# Mutating a minibinder against a bacterial CARDB domain-containing protein

A leucine on an exposed strand, with glutamates and arginines nearby, marked the binding site on the target, a bacterial CARDB domain-containing protein. All structures and outcomes described here were computed, and none was measured.

Target sequence: MKAHLLVAAVAVAAGAFLWTRNCVGPQPTVSEARIVPPSVQGEPYTLEAVVGSGGPGQGEVTVVFTLRDRATGVSYREERTVHLGPGERLLVTASVPAPSGDYELHVEALYPPD

Starting 74-residue minibinder: GITIRYAVLPEKDGKYSVLLAMVDPNKPDTQPEMLELVKKVLGKDSLSPIAEVDTKAEAERVAKELAAKLQAAL

A model of the two together, with the target as the first chain:
């Protein structure tokens, strides 16, 4: 086996190790998205989602909630920035002042946040 | 006002995890305050997950109990 091949294998392993230590961000996942209507009319809707890291990375994640009125098409957007540690899962919430309506919720988790 | 919300998640091993979050309509970012509250009241350094138990019923009970405890400390 040529020394060139051994050096290449070591370089690939070192690069992968450093990438996972220093460069791998969170791979954000979103689950359990839900809309909690206010119990008292006039209060804001609470939007919830569980945001997790799909891998060993960590960092700041921007969570974007989009609440869309099915009847009117009007949308309300809220962003939250949270820190996700390695393998961490967080219940992320947002409050949206929206009138009573029939809504659908879409949640995205973005890394890097900008 | 400020409230404490919870979620119960099933795990692959058949256990259930409890998550808690602070909701403040006047603040977009409650994670630092929630972490400090959890540290002060529950002695934990992390929000993820706050507890893990064997059944869904116990997870719901624990979640409600912990949320009420944090709510009272506000």
């Amino acid at each position: 086996m040529k020394a060139h091949l051994l050096v290449a294998a070591v370089a690939v392993a070192a690069g992968a190790f450093l990438w996972t230590r220093n460069c791998v961000g969170p791979q954000p996942t979103v689950s359990e998205a839900r809309i909690v209507p206010p119990s008292v009319q006039g209060e804001p809707y609470t939007l919830e989602a569980v945001v997790g890291s799909g891998g060993p990375g960590q960092g700041e994640v921007t969570v974007v909630f989009t609440l869309r009125d099915r009847a009117t098409g009007v949308s309300y957007r809220e962003e939250r920035t949270v820190h996700l540690g390695p393998g961490e899962r967080l219940l992320v919430t947002a409050s949206v002042p929206a009138p009573s309506g029939d809504y659908e919720l879409h949640v995205e988790a973005l890394y890097p946040p900008d | 006002g400020i409230t404490i919300r919870y979620a119960v998640l099933p795990e692959k091993d058949g256990k259930y995890s409890v998550l808690l979050a602070m909701v403040d309509p006047n603040k977009p970012d409650t994670q630092p305050e929630m972490l400090e509250l959890v540290k002060k009241v529950l002695g934990k350094d992390s929000l993820s997950p706050i507890a893990e138990v064997d059944t869904k019923a116990e997870a719901e009970r624990v979640a409600k109990e912990l949320a009420a405890k944090l709510q009272a400390a506000l």

Each variant was compared with the parent sequence, meaning the best design so far. Mutations were carried forward only when a variant ranked higher.

## A7R

Binder Ala7, on the first strand, rested against that leucine, target Leu91. Arginine was predicted to be tolerated. It kept this contact, formed salt bridges with target Glu32 and Glu48, and hydrogen-bonded to the Glu32 backbone. Repulsion from target Arg34 and contacts lost by binder Leu47 and Ser48 may have offset the gains.

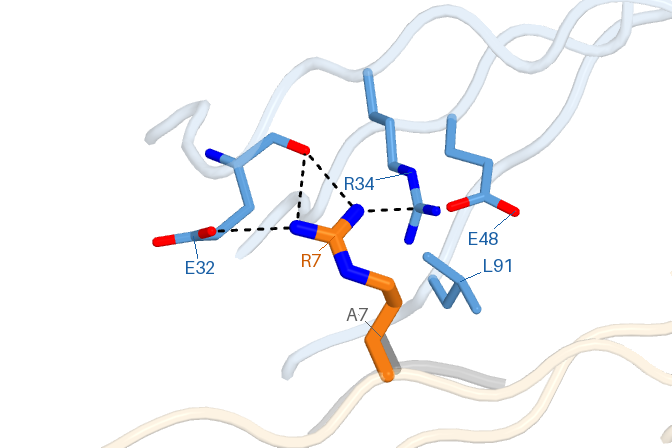
A7R, with the old side chain in gray, the new one in orange, and target Glu32, Arg34, Glu48 and Leu91 in blue. In every panel, a dashed line is a polar contact in that particular model; a bond that most other predictions lack is treated as absent in the text.

## L9Y

Further along the strand, binder Leu9 touched target Glu32. The tyrosine variant ranked about level with the parent sequence. Its ring lay against target Val50 and Arg89 instead, apparently an even trade.

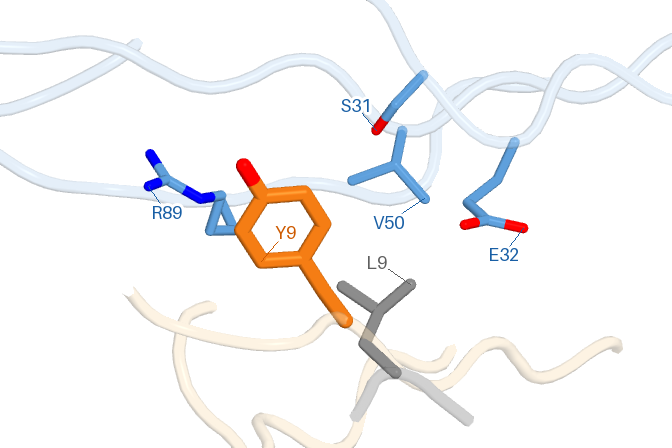
L9Y beside target Glu32, Val50 and Arg89.

## E11D

Binder Glu11, also on the first strand, formed a salt bridge with target Arg89. Shortening it to aspartate was predicted to be tolerated. The bridge disappeared, but binder Ser17 and Leu19 engaged Arg89, possibly compensating.

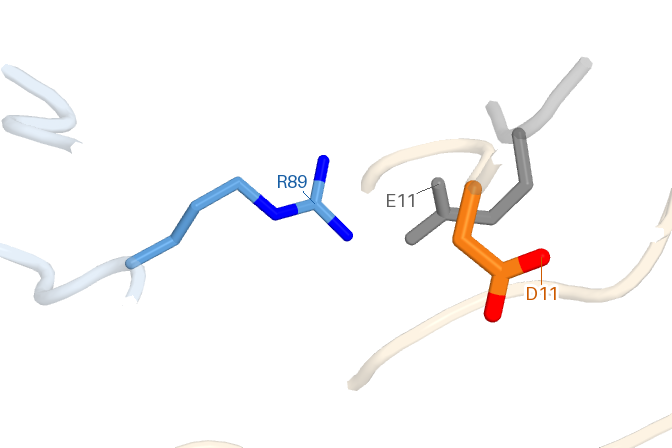
E11D with target Arg89.

## E11W/Q31L

This variant replaced both binder Glu11, the partner of target Arg89, and Gln31, a first-helix residue hydrogen-bonded to the target His83 backbone. It ranked lower. Trp11 leaned on Arg89, while Leu31 found no steady partner. Losing both polar interactions may have been costly, though tryptophan's own effect was not isolated.

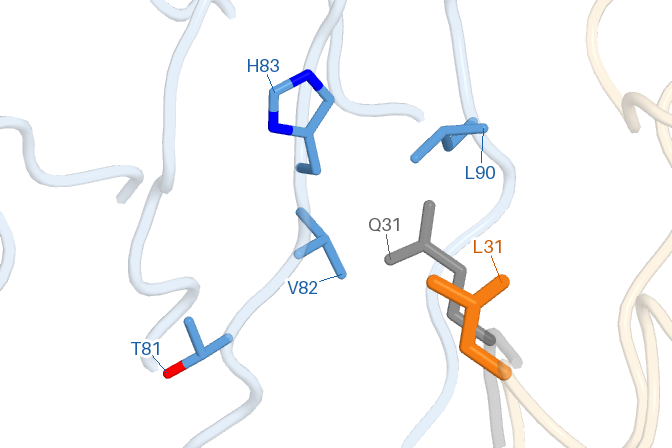
Q31L from E11W/Q31L, with target Thr81, Val82, His83 and Leu90.

## L9F/S48N

Binder Leu9 touched target Glu32, while third-strand Ser48 met target Glu88 and Arg89, hydrogen-bonding to the latter's backbone. Together the mutations were predicted to be tolerated. Phe9 reached target Val50 and Arg89, and Asn48 kept serine's contacts while adding target Leu90. Losses at binder Pro28, Gln31 and Leu47 may have balanced these gains.

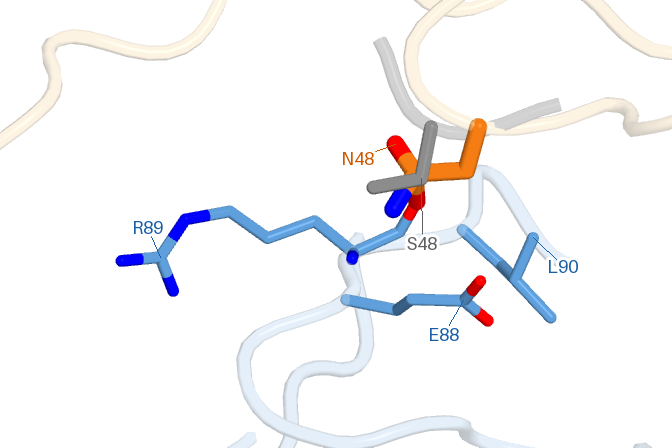
S48N from L9F/S48N, with target Glu88, Arg89 and Leu90.

## S48N

Binder Ser48, beside target Glu88 and Arg89, was next mutated alone. The ranking hardly moved. Asparagine retained the Glu88 contact and the bond to the Arg89 backbone, suggesting that either small polar residue could serve.

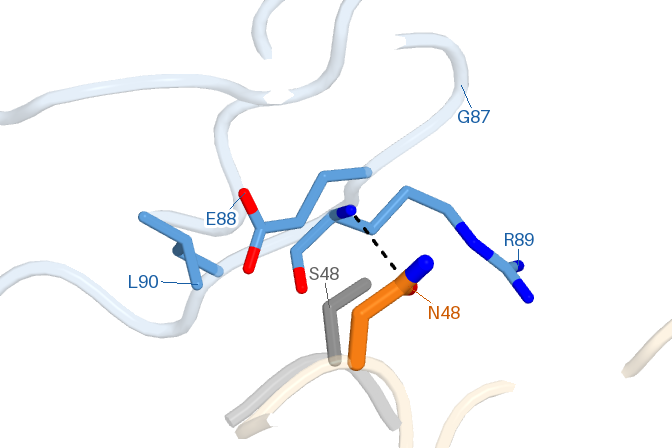
S48N near target Glu88, Arg89 and Leu90.

## P28W

In a binder loop, Pro28 lay against target Arg80 and hydrogen-bonded to it through the proline backbone. Tryptophan was predicted to be damaging. The bond survived but the packing did not, so the bulky ring seemingly offered nothing to replace proline's fit.

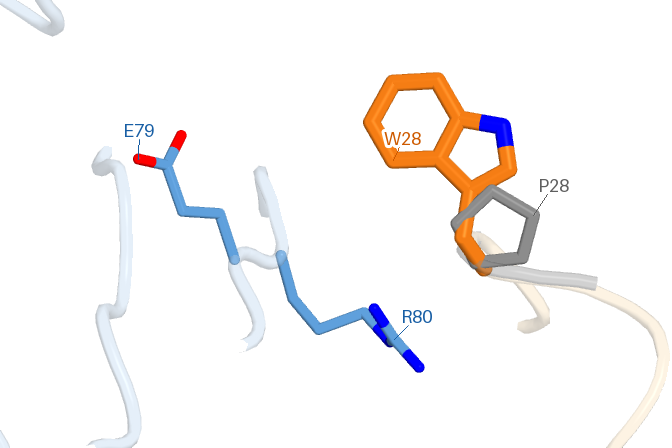
P28W with target Glu79 and Arg80.

## Y6A

Tyr6, on the binder's first strand, only grazed target Arg34 and Leu91. Alanine ranked about the same. It too was at the fringe of Leu91, suggesting that the ring had contributed little to the interface.

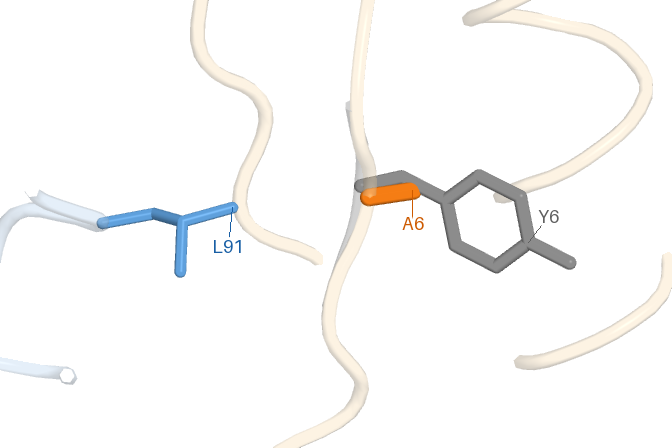
Y6A near target Leu91.

## Q31L

Here binder Gln31, bonded to the target His83 backbone, was replaced alone. Leucine was predicted to be tolerated. It exchanged the hydrogen bond for nonpolar contact with target Val82. The earlier E11W/Q31L penalty therefore probably came from tryptophan or from the combination.

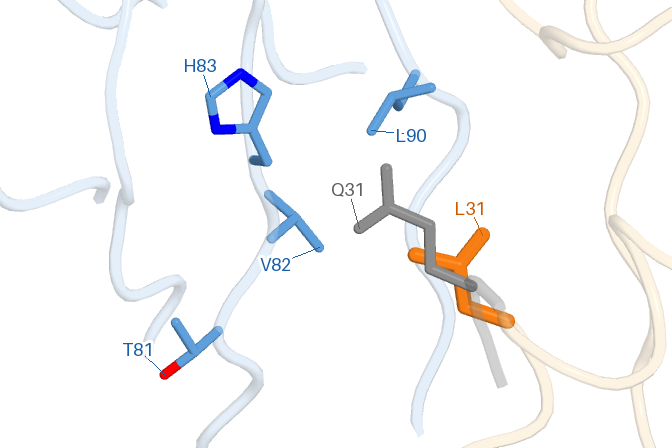
Q31L beside target Thr81, Val82, His83 and Leu90.

## A7R/V23N

Binder Ala7 touched target Leu91, and Val23, on the binder's second strand, touched target Thr93. The double mutation was predicted to be advantageous, and this variant became the parent sequence. Arg7 again paired with target Glu32 and Glu48, while Asn23 hydrogen-bonded to target Thr93 and Ser95. An amide can both donate and accept hydrogen bonds, which suits such hydroxyl-bearing neighbours. Since A7R alone had changed little, Asn23 probably mattered more, although the two might have cooperated.

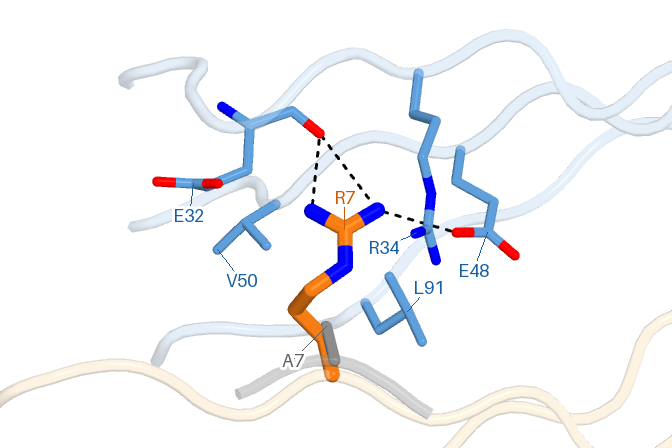
A7R from A7R/V23N, with target Glu32, Arg34, Glu48 and Leu91.

## P28R

Binder Pro28 still contacted target Arg80. With arginine there, the variant ranked higher and became the parent sequence. Arg28 formed a salt bridge with target Glu79 and hydrogen-bonded to target Thr81, including backbone to backbone, while the binder's Lys27 backbone took over bonding to Arg80. Proline lacks a backbone amide hydrogen, so its removal may have enabled the new pairing, although tryptophan had shown that removal alone was insufficient.

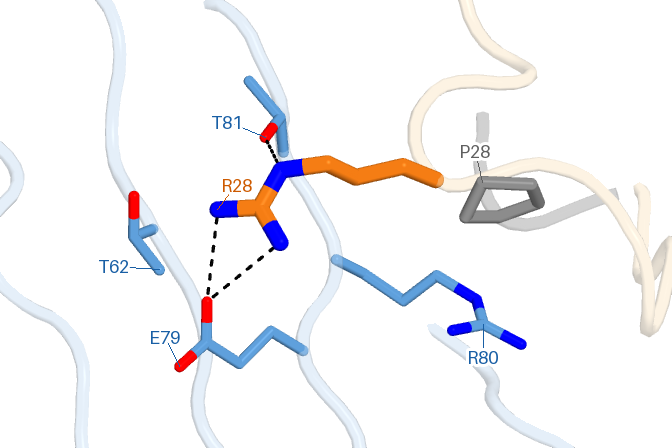
P28R with target Glu79, Arg80 and Thr81.

## N23V

Binder Asn23, hydrogen-bonded to target Thr93 and Ser95, was returned to valine. The reversion was predicted to be severely damaging. Valine still touched Thr93 but could form neither bond, and binder Arg5 and Pro25 lost nearby contacts. This isolated the value of Asn23, probably as a polar anchor.

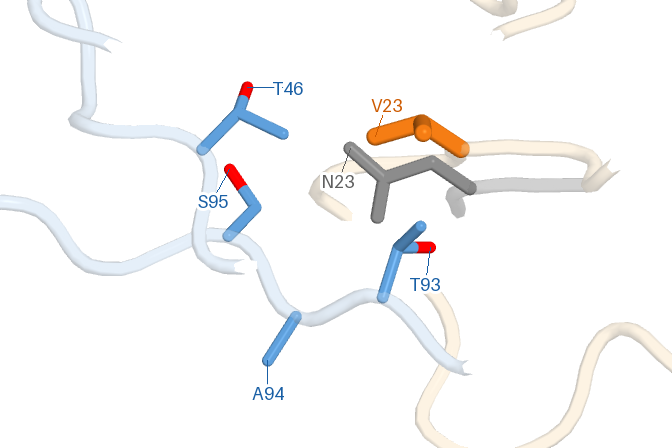
N23V beside target Thr46, Thr93 and Ser95.

## L9Y with A7R/V23N/P28R

In this parent sequence, binder Leu9 touched target Glu32 and Val50. Tyrosine was again predicted to be tolerated. It kept both contacts and reached target Arg89, suggesting room for a ring but no need for one.

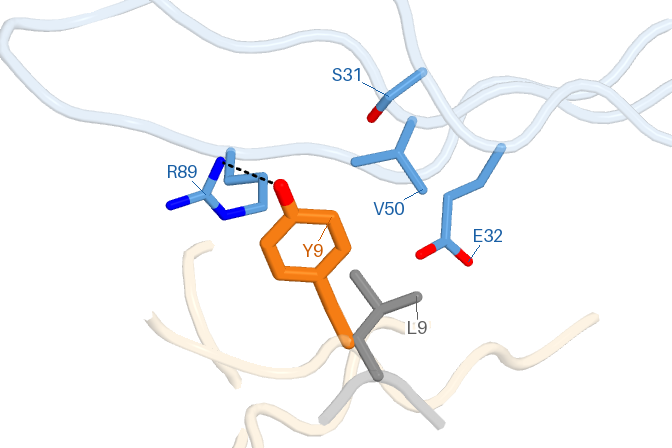
L9Y among target Glu32, Val50 and Arg89.

## R28I

Binder Arg28 engaged target Glu79 and Thr81. Isoleucine ranked on a par with it. The salt bridge vanished while the backbone pairing with Thr81 remained. That pairing, absent with proline and tryptophan, thus seemed a better explanation than charge for the earlier gain.

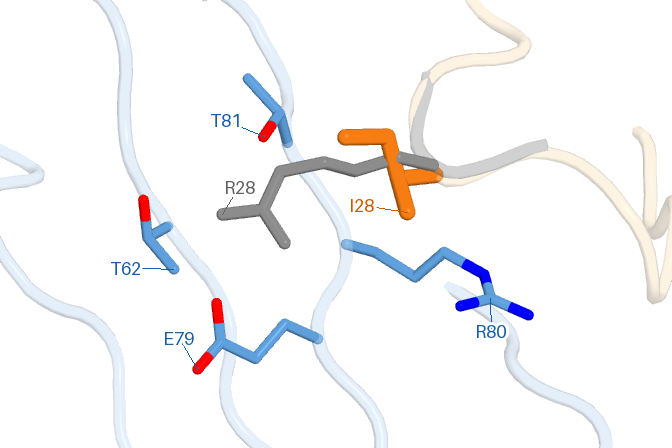
R28I with target Glu79, Arg80 and Thr81.

## L20R

Leu20, on the binder's second strand, scarcely reached target Leu91. The arginine variant ranked far lower. It could not be placed reliably on the target, leaving no contacts to interpret. Because strand side chains alternate faces, Leu20 may have pointed into the binder's core, where a charge could disrupt the fold.

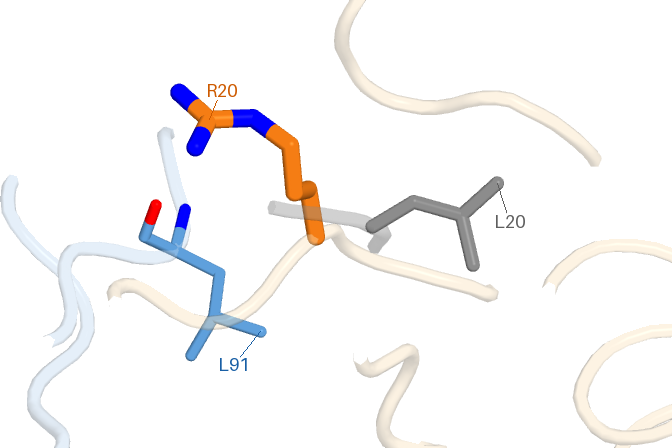
L20R laid onto the parent sequence's pose, near target Leu91.

## L47I

Binder loop residue Leu47 now only brushed target Arg89 and Leu90. Isoleucine was predicted to be tolerated. It settled against Leu90, presumably too small a nonpolar gain to matter.

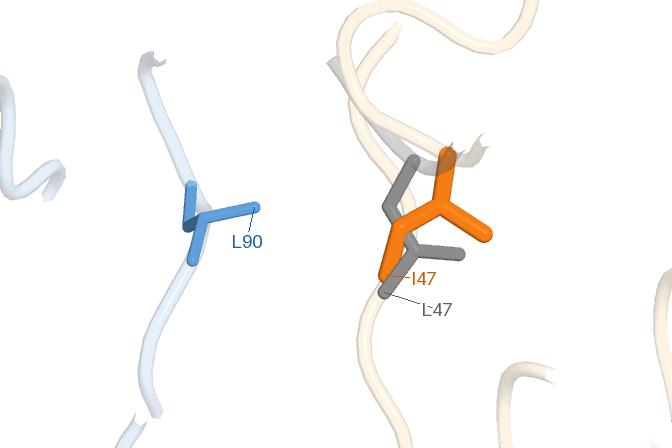
L47I beside target Leu90.

## R7E

Binder Arg7 bridged target Glu32 and Glu48 while sitting near target Arg34. Reversing its charge left the ranking essentially unchanged. Glutamate kept contact with target Leu91 but lost the bridges and faced both acids. With either charge meeting some repulsion, this mixed patch may have offered little net electrostatic reward.

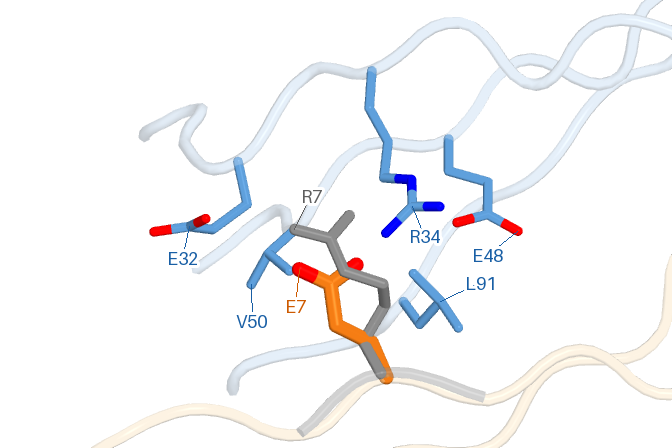
R7E among target Glu32, Arg34, Glu48 and Leu91.

## P49Y

Pro49, on the binder's third strand, made only marginal contact with target Arg89. Tyrosine was predicted to be advantageous and entered the parent sequence. It had no steady target contact, so direct interactions did not explain the gain. Binder Leu9 and Leu19 newly met Arg89, and Leu19 also reached target Leu90, perhaps because replacing proline let the sheet settle differently.

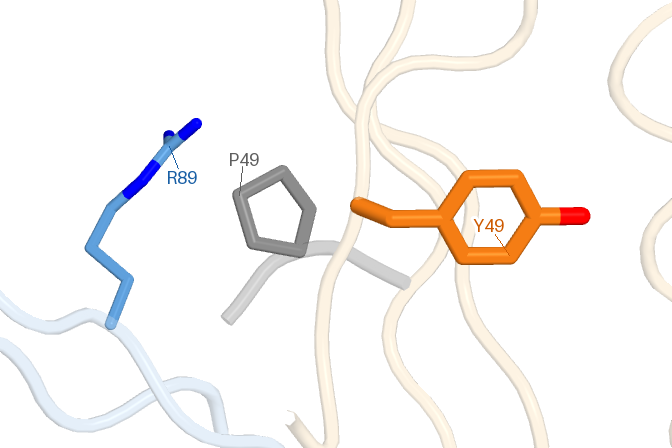
P49Y near target Arg89.

## N23D

Binder Asn23 touched target Thr93 and hydrogen-bonded to target Ser95. Aspartate, similar in shape but charged, ranked lower. It kept both contacts, yet binder Arg5 lost its salt bridge with target Glu48 and bonded to target Thr46 instead. The new charge may have diverted Arg5 or been costly to shield from water.

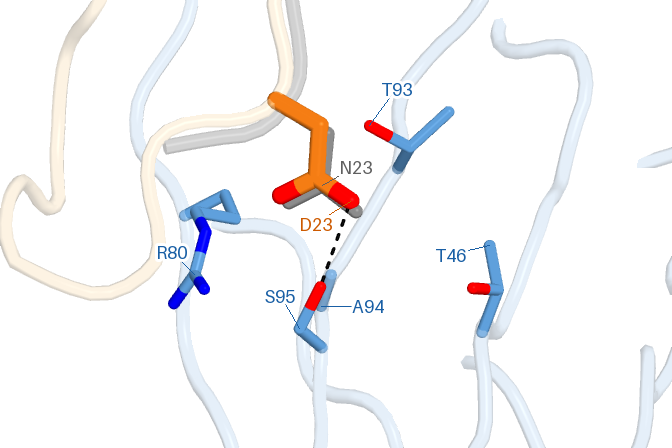
N23D with target Thr46, Thr93 and Ser95.

## A7R/V23N/P28R/P49Y

The best design carried these four mutations and ranked far higher than the start, with a confidently predicted interface.

Final sequence: GITIRYRVLPEKDGKYSVLLAMNDPNKRDTQPEMLELVKKVLGKDSLSYIAEVDTKAEAERVAKELAAKLQAAL

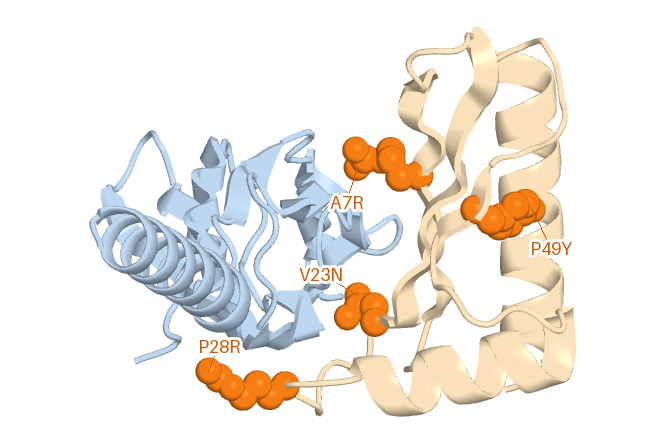
The final complex, with the target in pale blue, the binder in pale orange and the mutated side chains as orange spheres.

## What the predictions favored

The clearest preference was for a neutral hydrogen-bonding side chain at binder position 23, facing target Thr93 and Ser95. At binder position 28, the predictions favored backbone pairing with target Thr81, which arginine and isoleucine both allowed. Tyrosine outranked proline at binder position 49, probably indirectly.

Binder Leu9, Leu19 and Ala21 covered the nonpolar patch around target Val50 and Leu91, although only Leu9 was varied, and it accepted aromatic rings. Around them, binder Arg5, Arg7 and Glu11 supplied salt bridges, but those at positions 7 and 11 could each be lost with little predicted cost.

The predictions argued against valine or aspartate at binder position 23, tryptophan at 28, arginine at 20, and the E11W/Q31L combination.